The nanobody covered a largely nonpolar stretch of β-strand surface, along with a neighbouring loop and some charged residues at its edge, on a DUF2945 domain-containing protein from Nocardia. All structures and effects described here came from computational prediction, not from measurement.

Target sequence: MFDKLAVGDSVAWWADSHGRGVEAHDPKAVLRSGRVVSVHHHPTEPNRVVACLVECRAPAAGVYIATIRPDQGHQPTVLTRADDH

Starting nanobody sequence: QVQLVESGGGLVQAGGSLRLSCAVSGRTRGVLATGWFRQAPGKEREFVAGINWFEGTTYVADSAKGRFTISRDNAKNSVYLQMDSLKPEDTALYYCAAAPLVSVDERYRPSGYAYWGQGTQVTVSS

Predicted complex (target, then binder):
């Protein structure tokens, strides 16, 4: 749920190799995860999240920023809240 | 799609032990969270223990800490609840539950889980 995302949260989602959101059971699905670094809302709908930037770590790429978006089909799950660290 | 079958329940005296098993089958690709819930007559279904297969992290309800241990066996697609030092208060119908992922806000709640077993009865006599 995008509307529950907060900076500092650890999140995970399922995406294909092109970064589009897919269902967990999809054969193309790869689990992605990271920590939320910013949350962006619709300019006239303040409860509507349109994008979230996530700091991720990968063995080959190191640290990188991924953008997750409802319009790309991403369905993030919050694994840990910032306050629970 | 995903089937969960619990086993291992039964009648045991207080202070005894039981090991519950949950066999997970069907479309199991991407199922990364499993948990145990219980329901005593006249009470709401309550969280007992859960495991995140992704990170290997386990969560145990305060009432079960130090007595119950959740674990998994990837080769058998099975999750186990080892219950030690059982008390009459542990008497309940125990359900296995699963989901692709479970959020921090939902992992202690039945609503966080998409798939459910039929339950196995645990009865602890005094």
């Amino acid at each position: 749920m995008f509307d529950k995302l907060a900076v500092g949260d650890s999140v995970a989602w399922w995406a294909d190799s092109h970064g589009r959101g897919v269902e967990a059971h999809d054969p193309k699905a790869v689990l992605r995860s990271g920590r939320v670094v910013s949350v962006h809302h619709h300019p006239t709908e303040p409860n509507r999240v349109v994008a979230c930037l996530v700091e991720c770590r990968a063995p080959a790429a190191g640290v990188y920023i991924a953008t997750i978006r409802p319009d790309q089909g991403h369905q993030p799950t919050v694994l840990t809240r910032a306050d629970d660290h | 799609q995903v089937q969960l079958v619990e086993s291992g329940g039964g009648l045991v005296q207080a202070g005894g032990s039981l090991r519950l098993s949950c066999a997970v089958s069907g479309r199991t690709r991407g199922v990364l969270a499993t948990g145990w819930f219980r329901q005593a007559p006249g009470k709401e279904r309550e969280f007992v223990a859960g495991i995140n297969w992704f990170e290997g992290t386990t969560y145990v309800a305060d009432s079960a800490k130090g007595r119950f241990t959740i674990s998994r066996d990837n080769a058998k697609n099975s999750v186990y609840l080892q219950m030690d030092s059982l008390k009459p208060e542990d008497t309940a119908l125990y359900y296995c539950a699963a989901a692709p992922l479970v959020s921090v806000d939902e992992r202690y709640r039945p609503s966080g889980y998409a798939y459910w077993g039929q339950g196995t009865q645990v009865t602890v006599s005094s």

In the starting model, CDR1 placed Arg27 against target His25 and Leu32 against target Trp14, while its Arg29 hydrogen-bonded to the backbone of the target loop. Phe54 of CDR2 lay across target Leu31, Ser33 and Leu79. In CDR3, Pro100 met target Ala24, Leu101 covered target Ala12 and Thr77, Val104 made a main-chain hydrogen bond with target Val78, and Asp105 paired with target Arg81. Substitutions below always refer to the nanobody.

The first candidate, Gly30Glu, ranked about level with the start, which remained the running best. This CDR1 glycine had only grazed target Trp14 and Ala24. Glutamate reached target His25, and binder Leu101 picked up target Leu31, but the added contact brought no clear advantage.

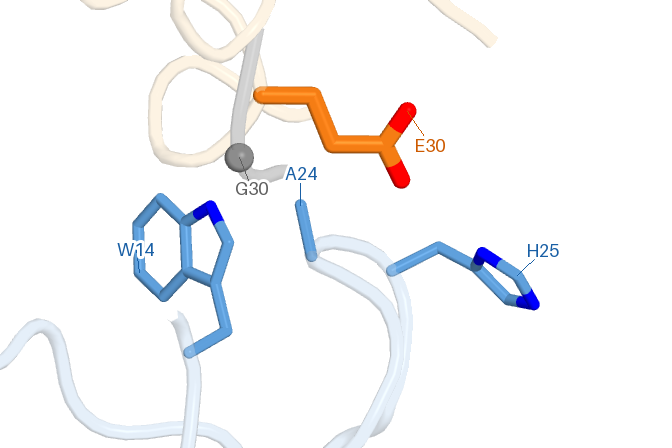
Gly30Glu is shown with the old residue in gray, the new side chain in orange, and target Trp14, Ala24 and His25 in blue. Here and below, any dashes link polar atoms that lie close in one sampled model; some don't hold up in repeat predictions, and the text doesn't count them.

Glu55Gln/Asp105Tyr/Tyr108Arg had a positive predicted effect and became the running best. In CDR2, Gln55 settled against target Leu79, which the glutamate had hardly reached. In CDR3, Tyr105 exchanged the salt bridge for packing against target Lys4, Val78 and Arg81, while neither residue at position 108 kept a stable contact. Binder Leu101 gained target Trp14, although CDR1 loosened its hold on target His25 and Pro27. A neutral amide may suit a leucine neighbour better than a charge does, and an aromatic ring can lie along lysine and arginine side chains, but no substitution could be credited individually.

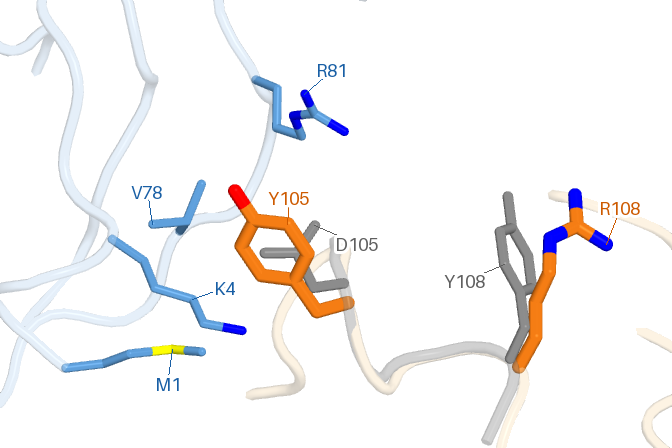
Asp105Tyr and Tyr108Arg are shown with target Met1, Lys4, Val78 and Arg81.

Leu101Ala was expected to reduce affinity greatly and was discarded. The CDR3 leucine had rested on target Ala12, Trp14 and Thr77, and without it the nanobody could not be placed reliably. A methyl group was probably too short to cover this mostly nonpolar patch.

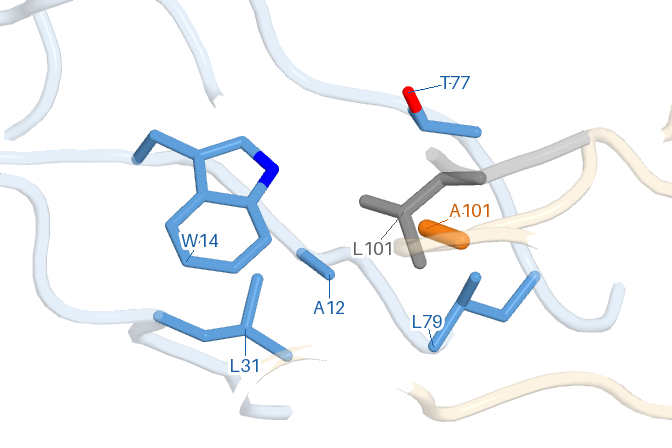
Leu101Ala is shown among target Ala12, Trp14, Leu31, Thr77 and Leu79.

With Arg27Asn/Leu101Asn/Tyr105Ile, the modelled interface deteriorated sharply, and the running best stood. Binder Arg27 had been only brushing target His25, whereas Leu101 and Tyr105 both made substantial contacts. Disturbing these CDR3 residues seemed the likelier reason that no convincing complex emerged.

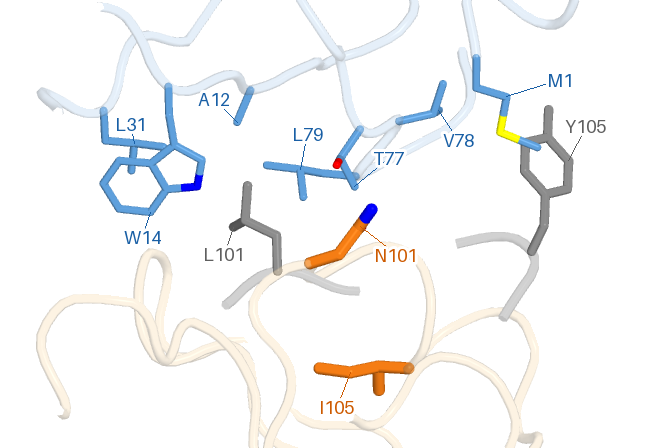
Leu101Asn and Tyr105Ile are overlaid on the earlier pose near target Ala12, Trp14, Thr77 and Val78.

Ser103Tyr ranked far lower and was not kept. The small CDR3 serine had sat at the margin of target Thr77 and Val78, and tyrosine left the binding orientation uncertain. A bulky ring may have crowded the strand or distorted the binder loop, so light contact did not necessarily mean spare room.

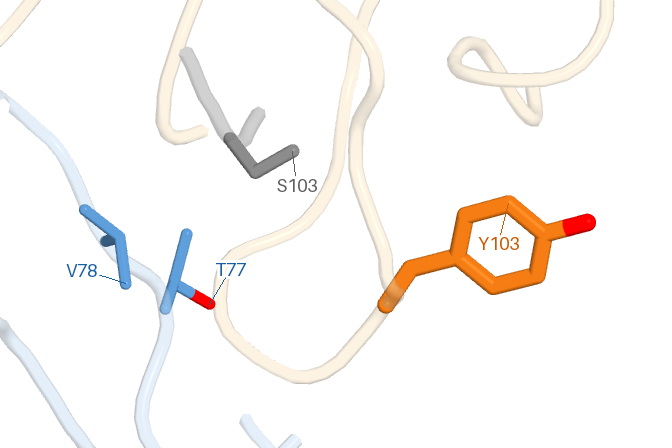
Ser103Tyr is overlaid on the earlier pose beside target Thr77 and Val78.

The predicted effect of Leu101Asn alone was strongly negative, and it was set aside. Asparagine is close to leucine in size, but its amide is costly to bury against residues such as target Ala12 and Trp14. That may explain why no dependable pose formed, and this substitution was enough to account for the earlier triple that contained it.

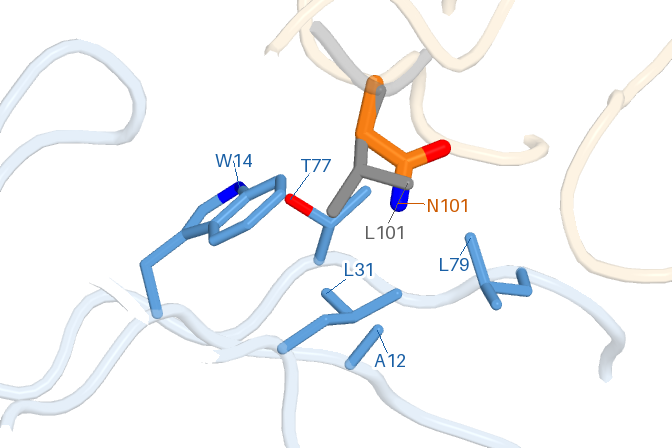
Leu101Asn is shown with target Ala12, Trp14, Leu31, Thr77 and Leu79.

Phe54Leu/Ser103Glu/Tyr105Phe ranked far below the running best and was dropped. It removed the aromatic ring lying on target Leu31, Ser33 and Leu79, introduced a charge near target Thr77 and Val78, and deleted the hydroxyl of binder Tyr105. The model gave no trustworthy arrangement, and the contributions could not be separated.

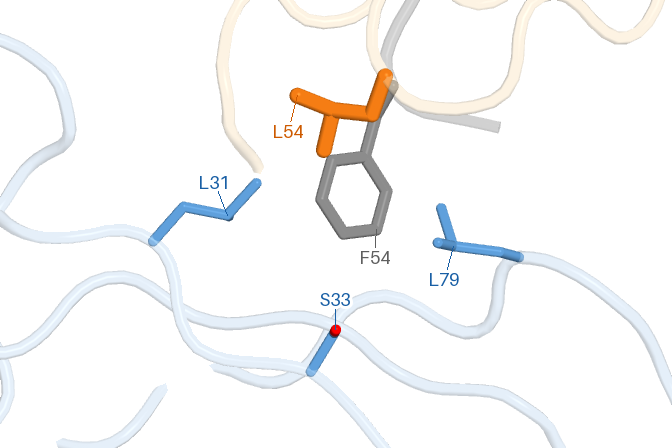
Phe54Leu is overlaid on the earlier pose against target Leu31, Ser33 and Leu79.

For Leu32Phe/Val104Pro, a large reduction in affinity was predicted, so neither substitution was retained. Binder Leu32 had contacted target Trp14 and Leu31, while Val104 had leaned on target Val78 and Arg81 and hydrogen-bonded to the Val78 backbone. Proline lacks an amide hydrogen and restricts the main chain, so it may have broken that pairing. The larger side chain at position 32 could also have contributed to the loss of a defined pose.

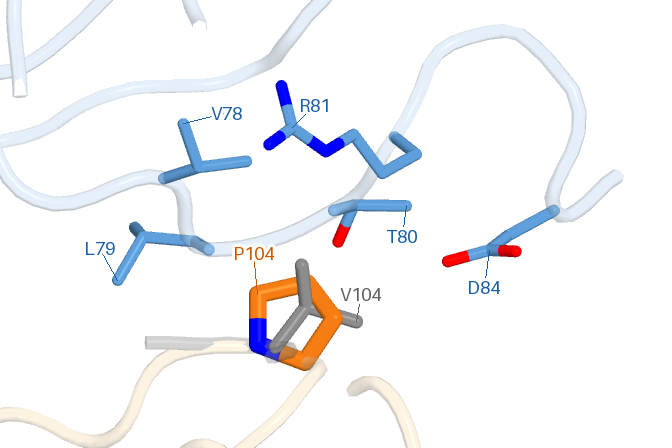
Val104Pro is shown with target Val78, Leu79, Thr80, Arg81 and Asp84.

Gln55Asp/Leu101Tyr made the modelled interface deteriorate severely and was rejected. Aspartate returned a negative charge to the vicinity of target Leu79, and tyrosine put a longer, more rigid group where leucine had fitted against target Ala12, Trp14 and Thr77. Either might explain why the nanobody found no clear position.

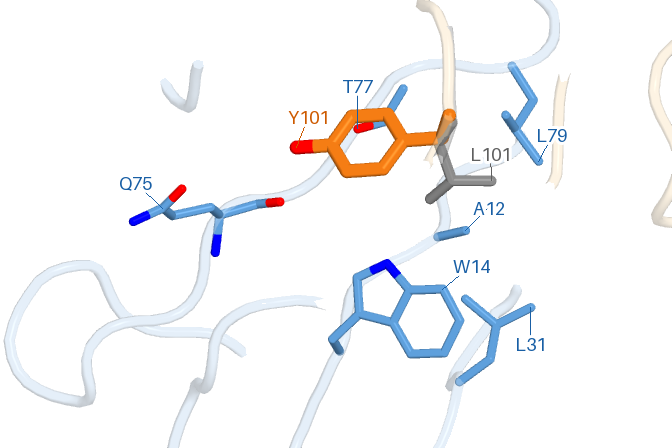
Leu101Tyr is overlaid on the earlier pose among target Ala12, Trp14, Leu31, Gln75, Thr77 and Leu79.

Val102Pro was expected to enhance affinity and was carried into the new running best. The CDR3 valine had skimmed target Thr77, Val78 and Leu79, and proline skimmed only Thr77. The larger changes occurred elsewhere: binder Leu101 shifted from target Ala12, Trp14 and Thr77 onto Leu79, and binder Arg29 came to rest against target His25 and Pro27. Proline therefore probably acted by shaping or stiffening CDR3 rather than through its own contacts.

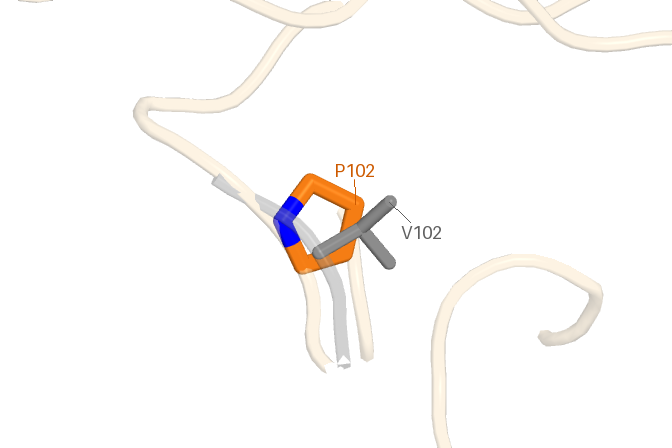
Val102Pro is shown with no target residue close enough to be drawn.

On this background, Ser103Ile had a strongly negative predicted effect and was abandoned. Serine had still made only glancing contact with target Thr77 and Val78, and isoleucine gave no reliable complex. Together with the tyrosine result, this suggested that the position needed a small residue, whether for clearance or for loop geometry.

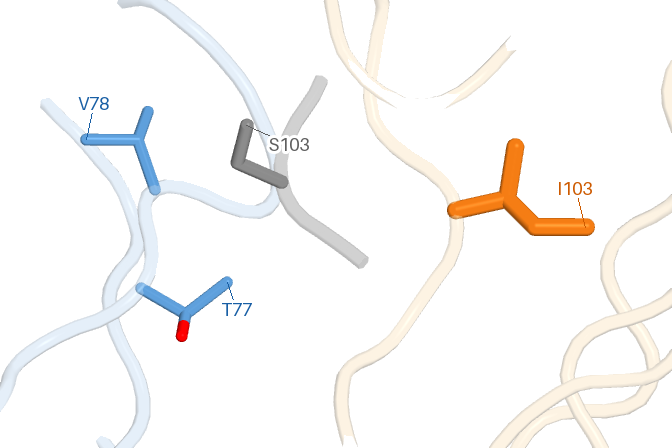
Ser103Ile is overlaid on the earlier pose next to target Thr77 and Val78.

Ala114Ser left the ranking essentially unchanged and was not adopted. Neither residue at this CDR3 position engaged the target consistently, so the added hydroxyl presumably had little to influence.

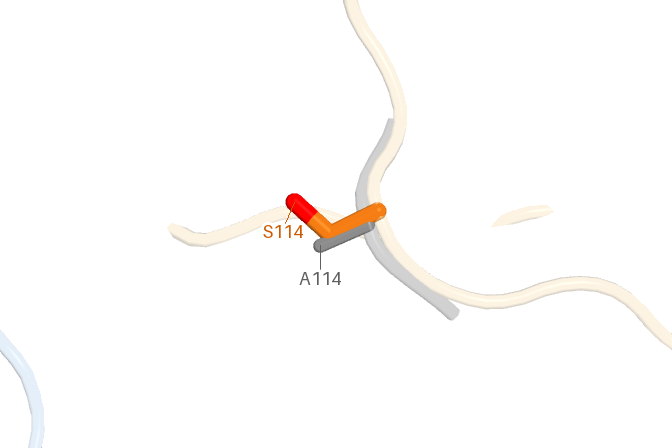
Ala114Ser is shown without target residues, as none lay close enough.

Thr34Ser/Arg109Lys was predicted to be roughly neutral, and the running best stayed in place. Both substitutions were conservative, and these CDR1 and CDR3 positions lacked persistent target contacts before and after.

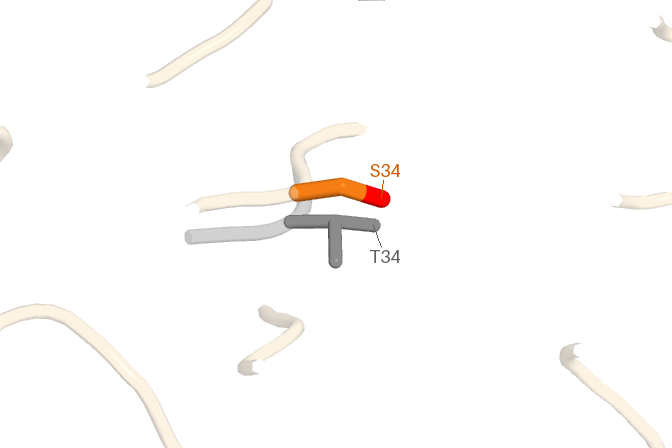
Thr34Ser is shown with no target residue near enough to include.

With Thr34Ser/Gly56Asn, the modelled interface improved, and this candidate became the running best. Neither position made lasting contact with the target in either form, and binder Arg107 lost a hydrogen bond to the backbone of target Leu79, so the contacts did not explain the gain. The neutral result of the previous pair hinted at Gly56Asn in CDR2, but that substitution was never examined alone.

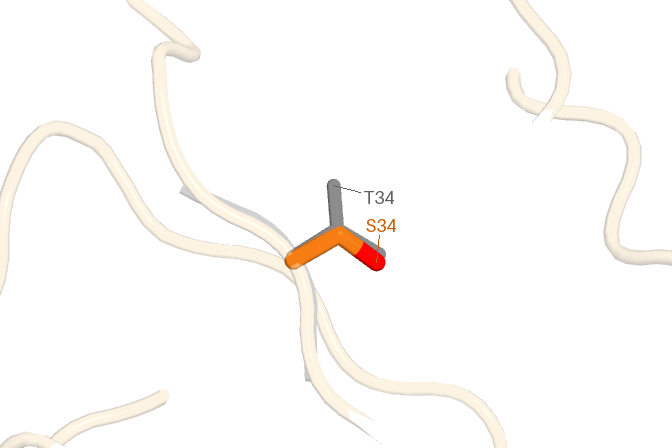
Thr34Ser is shown as modelled in this candidate, with no target residue in drawing range.

Leu32Phe/Pro100Trp/Pro102Ser ranked much lower and was not carried forward. Large aromatic groups replaced the leucine on target Trp14 and the proline on target Ala24, and CDR3 lost the backbone restraint of both Pro100 and Pro102. Crowding, added flexibility or both may have left the complex poorly defined.

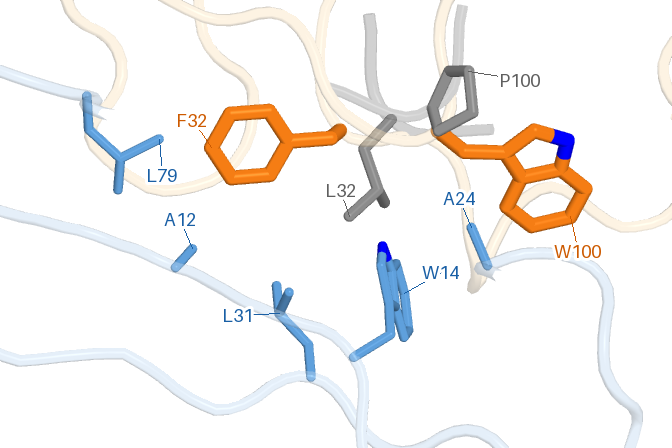
Leu32Phe and Pro100Trp are shown with target Ala12, Trp14, Ala24, Leu31 and Leu79.

Gly30Leu/Leu101Tyr/Val104Ile was expected to reduce affinity markedly and was discarded. Each substitution added bulk: at position 30 near target Trp14 and Ala24, at 101 against target Leu79, and at 104 against target Val78 and Arg81. No credible pose resulted. Leu101Tyr was a plausible cause, given the sensitivity of that position, but it was not isolated.

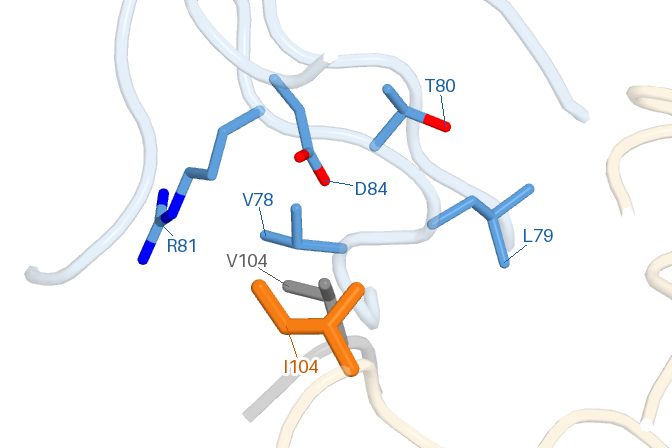
Val104Ile is shown beside target Val78, Leu79, Thr80, Arg81 and Asp84.

Leu32Phe/Leu101Arg had a large negative predicted effect and did not replace the running best. The two leucines had lain against target Trp14 and Leu79, respectively, and their replacement left the placement of the nanobody unresolved. Arginine probably suited this nonpolar surface poorly, although Leu32Phe, present only in low-ranking combinations, may have shared the responsibility.

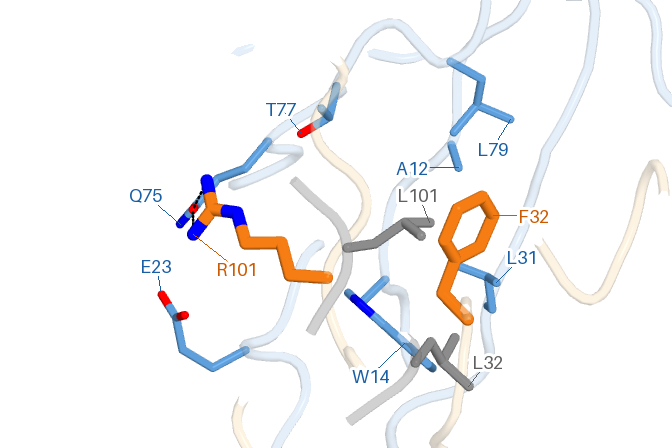
Leu101Arg and Leu32Phe are shown with target residues including Trp14, Glu23, Leu31 and Leu79.

The best design overall carried Thr34Ser/Glu55Gln/Gly56Asn/Val102Pro/Asp105Tyr/Tyr108Arg. It ranked far higher than the start, and its interface was predicted with moderate confidence.

Final nanobody sequence: QVQLVESGGGLVQAGGSLRLSCAVSGRTRGVLASGWFRQAPGKEREFVAGINWFQNTTYVADSAKGRFTISRDNAKNSVYLQMDSLKPEDTALYYCAAAPLPSVYERRRPSGYAYWGQGTQVTVSS

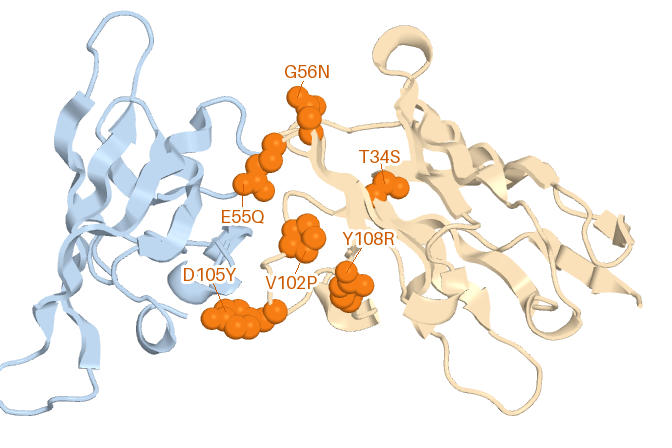
The whole final complex is shown with the target in pale blue, the nanobody in pale orange, and the side chains that differ from the start as orange spheres.

Against this target, the predictions favored closely fitted nonpolar side chains over the strands: binder Leu32 on target Trp14, Phe54 across target Leu31, Ser33 and Leu79, and Leu101 on target Leu79. Of these, Leu101 had the most direct support, since making it either smaller or polar was sufficient to undo the modelled complex. Binder Val104 supplied main-chain pairing with target Val78, while binder Arg29 and Pro100 met the target loop. Neutral Gln55 beside target Leu79 and aromatic Tyr105 against target Lys4, Val78 and Arg81 were favored as part of a combination.

Within CDR3, the predictions also preferred proline at 102 and a small serine at 103, although neither made much contact. They argued against enlarging position 103 and, less conclusively because the evidence came from combinations, against aromatic or charged residues at 101, extra bulk at 32 or 100, and replacement of Phe54 or Val104.